# Designing a minibinder for a Paenibacillaceae FHA domain-containing protein

Target sequence: MSLPSQLVVIRGFPFDGGSTFRLLQSSTLLGRKDGSWEPDIAFDNVYVSRKQASISFENDHYYIMDLDSKHGTEVNGQRLMPFVPTILAASDSISFARGMVALVFSPVNLEETLDFKPLFLQGSTPLEEDPVRQIIWIHGRSFHFSEKEYRCLELLLRKERQFVGKDEIIRYVWPERPADPLLPSVSSEEINSLLYRIRKKTNHAVTIENIRGKGYILKLLPPQQTESQAPAHSRC

Starting binder: MNEEFPSDEEFNEFKELVKDILKEELGYDVDFEDPEYQDLVYNAGYAFYLYKNGKISEEEALSMVRRFARYWILDNR

Folding the sequences together gives this model.
């Protein structure tokens, strides 16, 4: 019998980051509950469809299928065609509601070993990148980014714990602006939006400290803090 | 409760205003699900966040969305 894989919650109220769901059924329904009805994994987010996606196990592989959800289902940043099963691979990122719910697929079952050591509780590397799909793994948790978000975070991660000036961010993230002297400078609101989106999407996996309005320093947080991060709901 | 995210109704109303602004600025309807427009759509989300948290008015948020649209056009010419 093949080992059940699991989903790791990166963010998805009401579940804390690091929460896991074992995929013990041949088909698992994900979505939002509706009165007396609940899917197998129920998020409390109005932008998640009641029947958002299903994950099935067939021929020793897991597949995810979007159930014609209102905002779609993405795997590794690619939007799924409704009702078309897509094979899931280790560390695939799954998102609903434009990233408001983010999950990671893990084929490793930690309960199988007699002298158990959870291999994926600490990702085997603190940082991995896929620039083609615009995905960054931080301690085994994957995060999908827009193009500019990815470039900005990539730069800050390469210079972890080092100061990165605004001009350097601008040149790296908006190369088109300095290349044409007739184009306007990148505005503070553009930079502020970008950093807000990165901070929110990474959900306390990193910190990005503003250094007196001149630039930023990024630090990776330890994996325990990402697991103990309660969704905003418990801190209410 | 996650107060940082709008209710479906509030978001849909703001989203329709944003769609009108983006159509006016770009000259066509923007598919919010198309990855090409992710940065533009996410910037509109930032403007909405500021509005719902009382940092700016709705009018200011929509004006910000219009500026983001114009920046997006410059970056994608």
């Amino acid at each position: 019998m093949s080992l059940p894989s699991q989903l790791v919650v990166i963010r998805g109220f009401p579940f804390d980051g690091g929460s896991t769901f074992r995929l013990l059924q041949s088909s698992t329904l994900l979505g939002r509950k509706d009165g007396s009805w609940e899917p197998d994994i129920a998020f409390d987010n109005v932008y998640v469809s009641r029947k958002q996606a299903s994950i099935s196990f067939e021929n020793d592989h897991y597949y995810i299928m979007d159930l014609d959800s209102k905002h779609g289902t993405e795997v590794n940043g690619q939007r799924l065609m409704p009702f078309v099963p897509t094979i899931l691979a280790a560390s695939d990122s799954i998102s609903f509601a434009r990233g408001m719910v983010a999950l990671v697929f893990s084929p490793v079952n930690l309960e199988e070993t007699l002298d158990f050591k959870p291999l994926f509780l600490q990702g085997s590397t603190p940082l991995e990148e896929d620039p083609v799909r615009q995905i960054i793994w931080i301690h085994g948790r994957s995060f999908h980014f827009s193009e500019k978000e990815y470039r900005c975070l990539e730069l800050l991660l390469r210079k972890e714990r080092q100061f990165v000036g605004k001009d350097e961010i601008i040149r790296y993230v908006w190369p088109e602006r300095p290349a044409d002297p007739l184009l306007p400078s990148v505005s503070s609101e553009e930079i502020n939006s970008l950093l807000y989106r990165i901070r929110k999407k990474t959900n306390h996996a990193v910190t990005i400290e503003n250094i007196r309005g001149k630039g930023y320093i990024l630090k990776l947080l330890p994996p325990q803090q990402t697991e103990s991060q309660a969704p905003a709901h418990s801190r209410c | 409760m996650n107060e940082e995210f709008p209710s479906d109704e509030e978001f849909n109303e703001f989203k329709e205003l944003v769609k009108d602004i983006l159509k006016e600025e770009l000259g066509y309807d923007v598919d919010f699900e198309d990855p090409e427009y992710q940065d533009l759509v996410y910037n509109a989300g930032y403007a909405f966040y500021l509005y719902k948290n009382g940092k700016i008015s709705e009018e200011e948020a929509l004006s910000m969305v219009r500026r983001f649209a114009r920046y997006w056009i410059l970056d994608n010419r």

The site is largely helical and rich in charge. On binder helix 2, D39, Y42 and N43 gather around target R197, while Y46 and Y49 rest against target Y196. On helix 3, R67, F68 and Y71 meet target E189, and D75 pairs with target R177.

All structures and effects on binding here are a prediction model's plausible guesses, not measurements. Each candidate is made from and compared with the reference, the best design so far.

## F5Y

Problem: What does adding a hydroxyl to binder loop residue F5 do?

Solution: It is predicted to be neutral and is not kept. F5 grazes target K200, whereas Y5 lies against Y196 and K200. The binder also shifts, and its D75 leaves target E176.

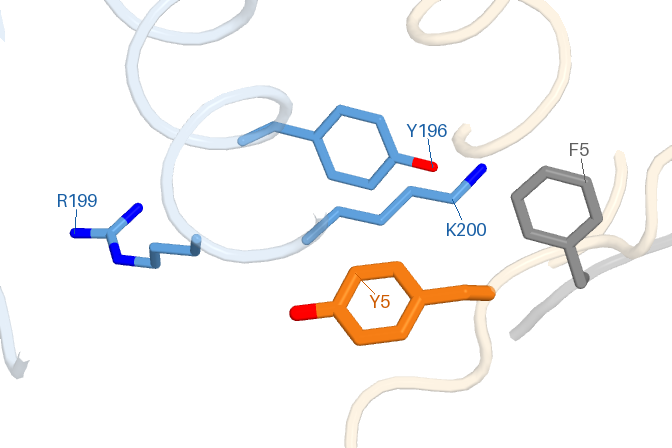
F5Y near target Y196 and K200, with the old binder overlaid on the new pose (old side chain gray, new orange, target residues blue). Here and below, any dashes link polar atoms that lie close in one sampled model; the text follows the consensus of the predictions, so the two can differ.

## N43Y/Y46M/D75A

Problem: What if helix 2 takes tyrosine and methionine while helix 3 loses an acid?

Solution: The candidate is far less likely to bind, by the model. In the reference, N43 hydrogen-bonds to target S193 and R197, Y46 covers N192, S193 and Y196, and D75 pairs with R177. No reliable pose emerges, and no single change can be blamed.

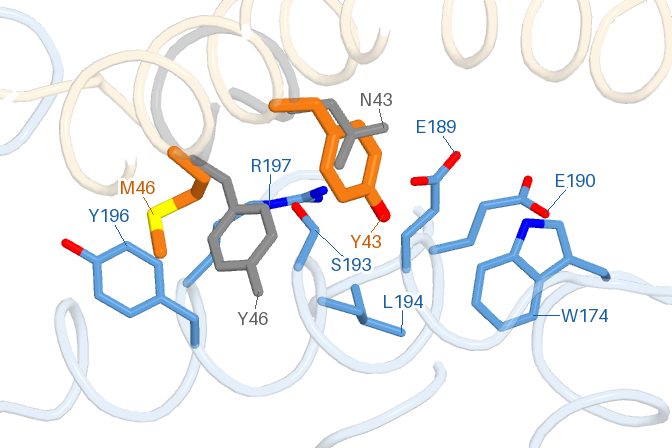
Y46M and N43Y overlaid on the earlier pose, near target S193, Y196 and R197.

## Y71R

Problem: Does arginine suit this helix 3 position facing target glutamates?

Solution: It comes out behind in the prediction. Y71 hydrogen-bonds to target E189 and leans on E189 and E190. In a shifted pose, R71 loses these contacts and sits near target R177, which probably repels it.

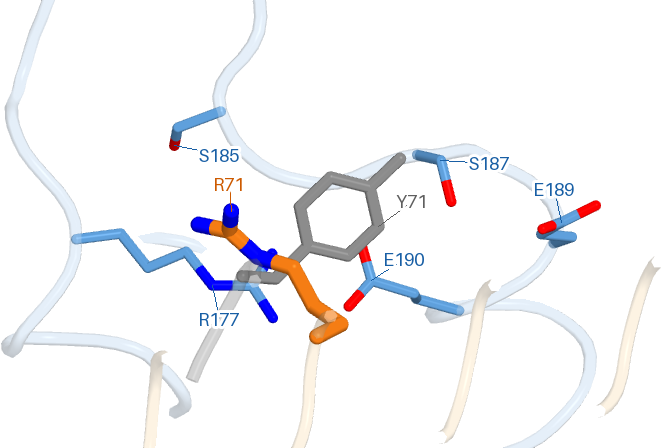
Y71R near target R177, E189 and E190.

## N43D/A69V

Problem: How does an acid on helix 2 fare alongside a valine on helix 3?

Solution: The pair is a predicted gain and becomes the reference. Binder D43 keeps the hydrogen bond to target S193 and turns the one with R197 into a salt bridge. The pose shifts, and binder D75 also pairs with target K148. Charge matching is a plausible cause, though V69 may contribute without steadily touching the target.

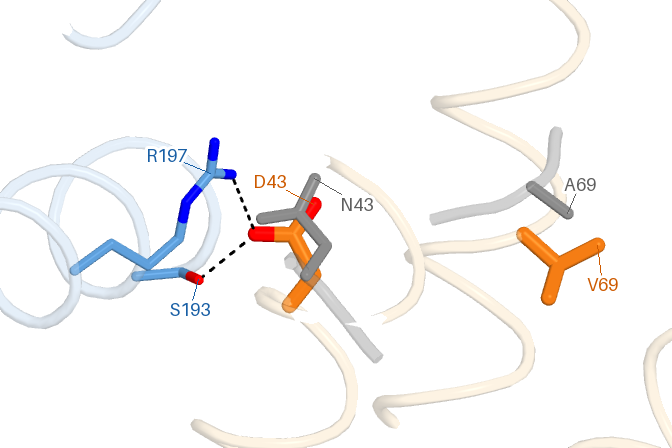
N43D/A69V with target S193 and R197.

## Y42F/F68L

Problem: What follows from removing a hydroxyl on helix 2 and a ring on helix 3?

Solution: The predicted loss is large. Reference Y42 touches target R197 and K201, and F68 spans E189, E190 and S193. The candidate cannot be placed confidently. Leucine may cover that surface poorly, but the two effects are not separated.

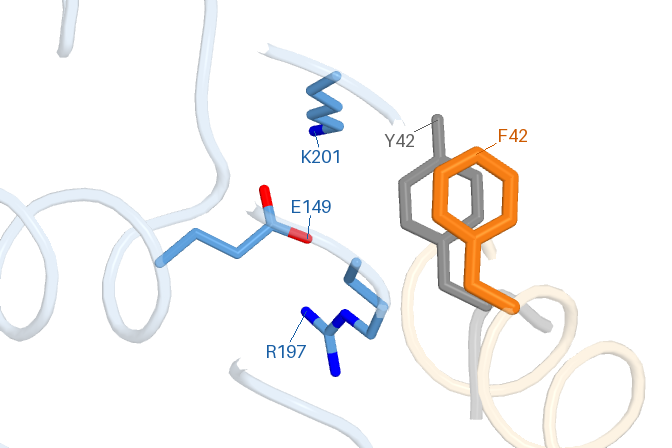
Y42F overlaid on the earlier pose, near target E149, R197 and K201.

## Y46R/Y71E

Problem: Can charged residues replace these tyrosines on helices 2 and 3?

Solution: This candidate is far inferior by the score. Y46 had covered target N192, S193 and Y196, and Y71 had hydrogen-bonded to S187 and E189; now the pose is uncertain. Lost ring packing and an acid facing target glutamates could both matter.

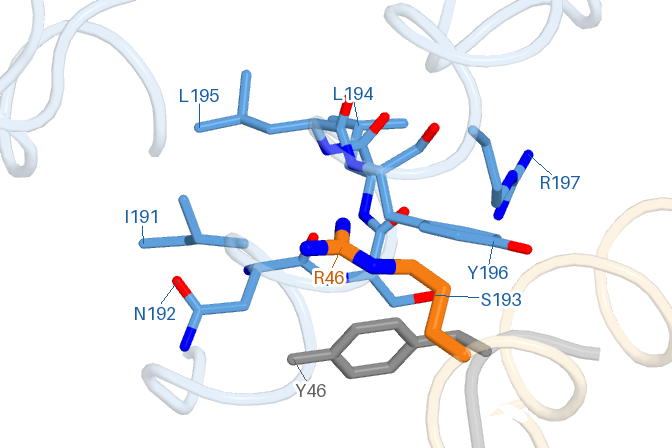
Y46R overlaid on the earlier pose, near target N192, S193 and Y196.

## Y42D

Problem: What happens when a small acid replaces this helix 2 tyrosine?

Solution: The candidate comes out ahead in the prediction and is the new reference. Y42 lay against target R197 and K201; after a shift in pose, D42 retains R197. Extra negative charge near that arginine may outweigh the closeness of target E149, although no salt bridge appears.

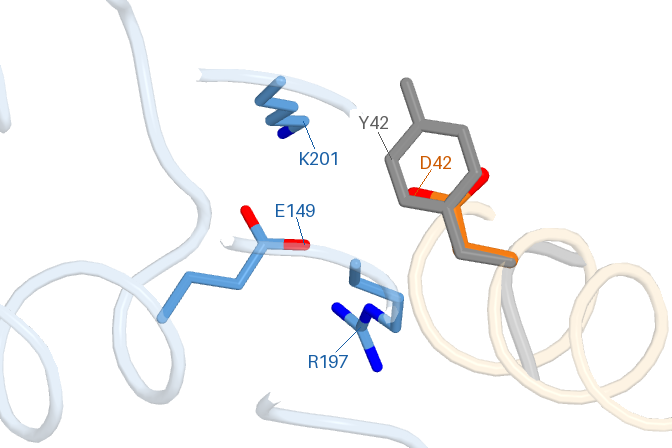
Y42D near target E149, R197 and K201.

## M1S/F5Y/F32S

Problem: How do two serines and a tyrosine in the binder's loops fare?

Solution: They come out about level in the prediction, so the reference stands. Y5 keeps the contacts of F5 with target Y196 and K200 and adds a hydrogen bond to H204. Positions 1 and 32 have no lasting target contact before or after.

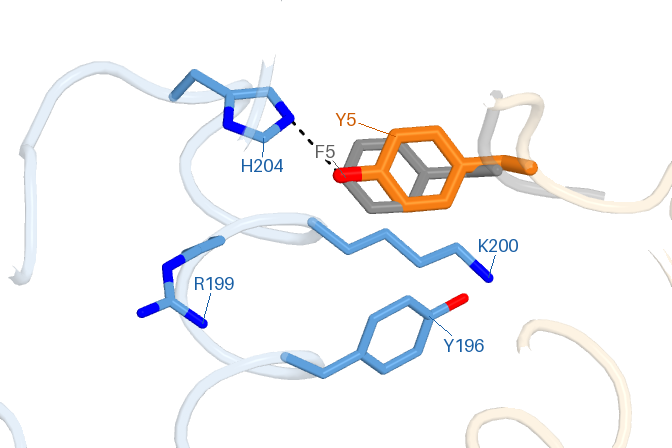
F5Y near target Y196, K200 and H204, with the old binder overlaid on the new pose.

## F5Y/D8E/F48H

Problem: What if that tyrosine comes with glutamate on helix 1 and histidine on helix 2?

Solution: The combination is predicted to be beneficial, and all three changes carry forward. Y5 again bonds to target H204; binder L74 gains packing with target R177, while D39 loses packing with R197. Positions 8 and 48 make no steady target contact. Since earlier F5Y candidates are neutral, E8 or H48 may help indirectly, but the contacts do not show how.

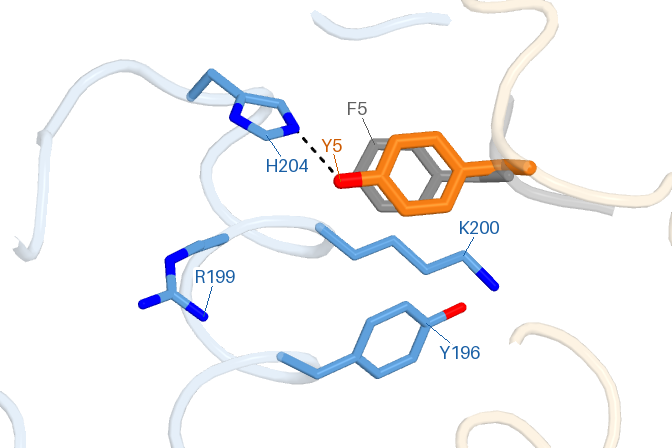
F5Y beside target Y196, K200 and H204, with the old binder overlaid on the new pose.

## D75E

Problem: Does the length of this helix 3 acid matter?

Solution: The change is neutral by the score and is not adopted. Either acid forms salt bridges with target K148 and R177, which probably explains the tie. E75 also approaches target E176.

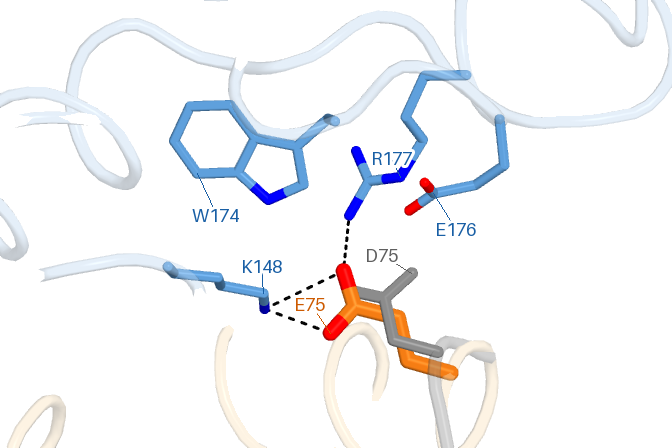
D75E near target K148, E176 and R177.

## M1N/E9K/Y46T

Problem: What comes of a new first residue, a charge reversal on helix 1 and threonine on helix 2?

Solution: Binding is much less likely, by the model, and no dependable pose results. Of the replaced residues, only Y46 steadily touches the target, at N192, S193 and Y196. Losing its ring is the likeliest cause, though not an isolated one.

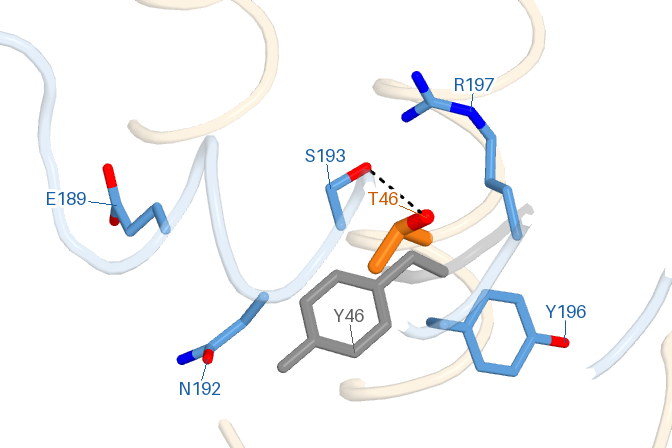
Y46T near target N192, S193 and Y196.

## D43T

Problem: Can threonine stand in for this helix 2 aspartate?

Solution: It is predicted to be strongly deleterious. T43 hydrogen-bonds to target R197 and, through backbone, to S193, but the salt bridge of D43 with R197 is gone. The charge probably matters, and threonine's branched side chain may also suit the helix poorly.

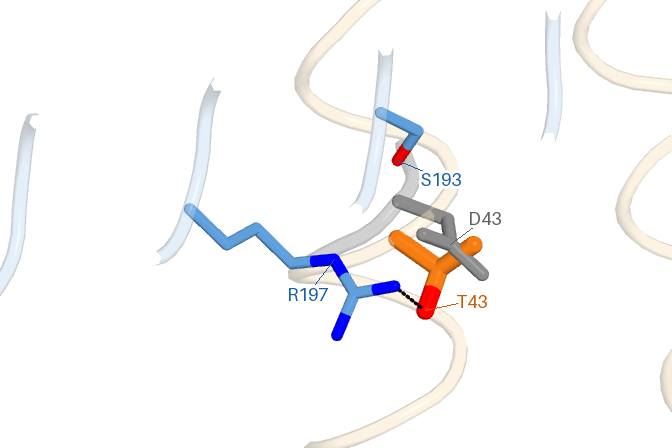
D43T with target S193 and R197.

## V41P/D75E

Problem: What does proline on helix 2 do alongside the longer helix 3 acid?

Solution: The pair falls far behind in the prediction. E75 keeps its salt bridges and adds a hydrogen bond to target W174, while binder L74 leaves R177 and L183. D75E alone is neutral, which implicates V41P. Position 41 has no steady target contact, so proline presumably acts by distorting the helix.

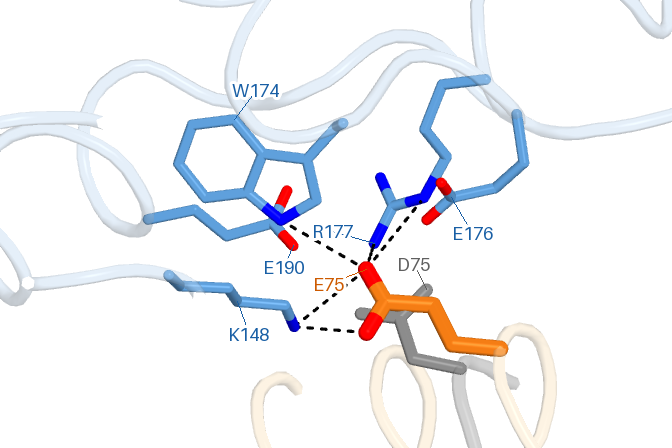
D75E near target K148, W174 and R177.

## Y5S

Problem: What if this loop position keeps a hydroxyl but no ring?

Solution: The result is a predicted loss. Y5 lies on target Y196 and K200 and bonds to H204, whereas S5 only brushes the first two. The ring seems to supply both surface and reach.

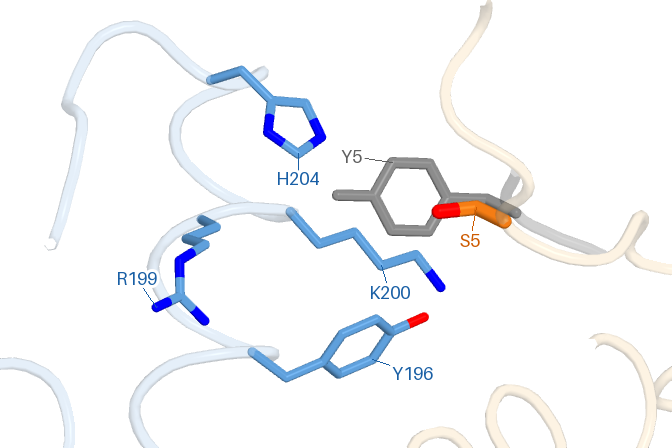
Y5S near target Y196, K200 and H204.

## R67K

Problem: Are arginine and lysine interchangeable here on helix 3?

Solution: Lysine is inferior by the score. The salt bridge to target E189 survives, but the packing against it goes, and binder Y71 loses its hold on E189 too. Arginine's broad, flat end may offer something beyond charge.

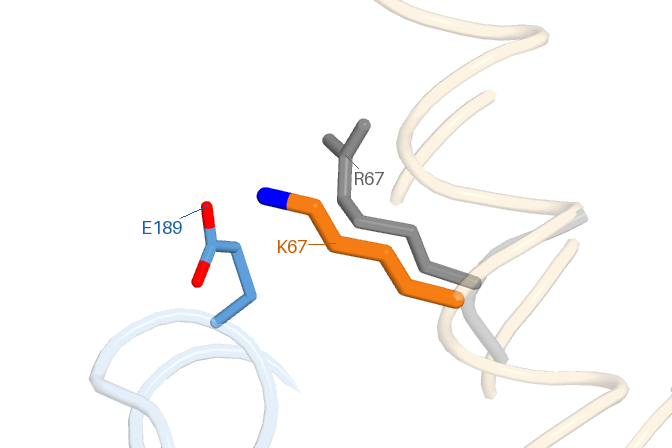
R67K with target E189.

## E8I/F68Y

Problem: How do isoleucine on helix 1 and an added hydroxyl on helix 3 fare?

Solution: They bring a large predicted loss. Y68 gains a hydrogen bond to the backbone of target E189 but loses the contact F68 had with E190, and binder L74 leaves target L183 and P184. The hydroxyl may crowd the interface, though I8, without steady target contact, could affect the fold.

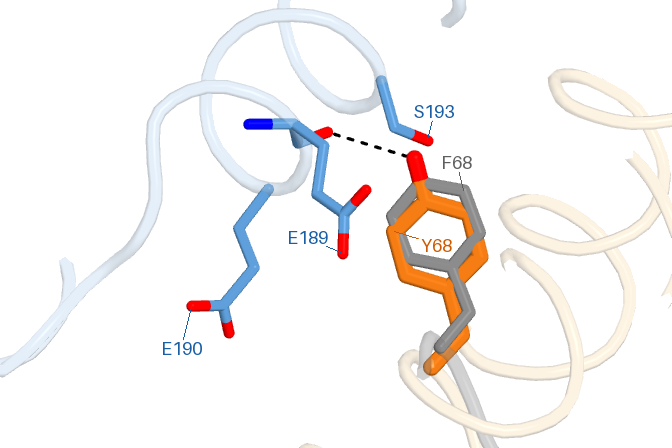
F68Y near target E189, E190 and S193.

## M64H/Y71N

Problem: What do histidine and asparagine do on helix 3?

Solution: The candidate is less likely to bind, by the model. H64 rests on target E189, which M64 only grazed. N71 bonds to target E190 but gives up tyrosine's packing and its bonds to S187 and E189. The pose shifts, parting binder R67 from E189. These losses seem to outweigh the new contacts.

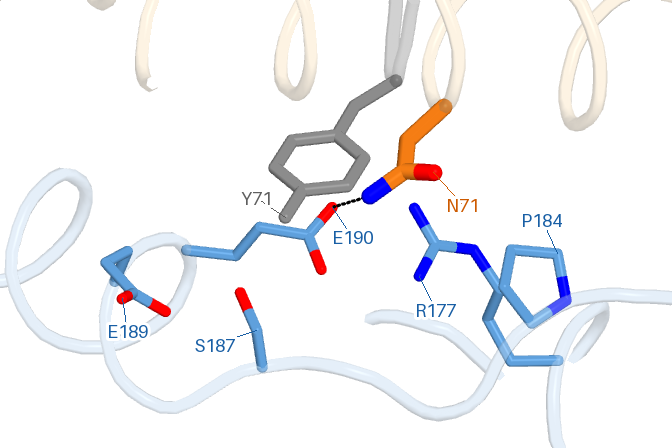
Y71N near target S187, E189 and E190.

## F5Y/D8E/Y42D/N43D/F48H/A69V

The best design carries these six changes and comes out far ahead of the start in the prediction, with a confidently modelled interface.

Final binder: MNEEYPSEEEFNEFKELVKDILKEELGYDVDFEDPEYQDLVDDAGYAHYLYKNGKISEEEALSMVRRFVRYWILDNR

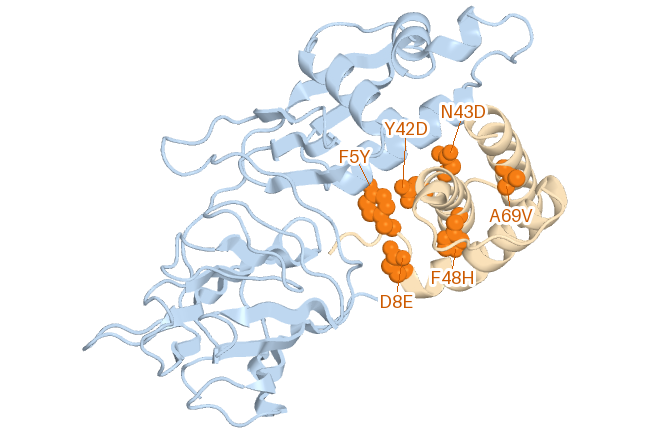
The whole final complex, with the target pale blue, the binder pale orange and side chains that differ from the start as orange spheres.

## What this target wants

The predictions favor binder acids facing the target's basic residues: D39, D42 and especially D43 around R197, and aspartate or glutamate at 75 for K148 and R177.

They also favor binder rings. Y46, Y49 and an aromatic residue at 5 surround target Y196, while F68 and Y71 cover target E189 and E190. Binder R67 pairs with E189, and L74 rests on the target loop at L183 and P184.

The predictions argue against serine at 5, threonine at 43, lysine at 67, arginine at 71 and proline at 41. Replacing Y46 or F68 also looks risky, although that evidence comes only from combined changes.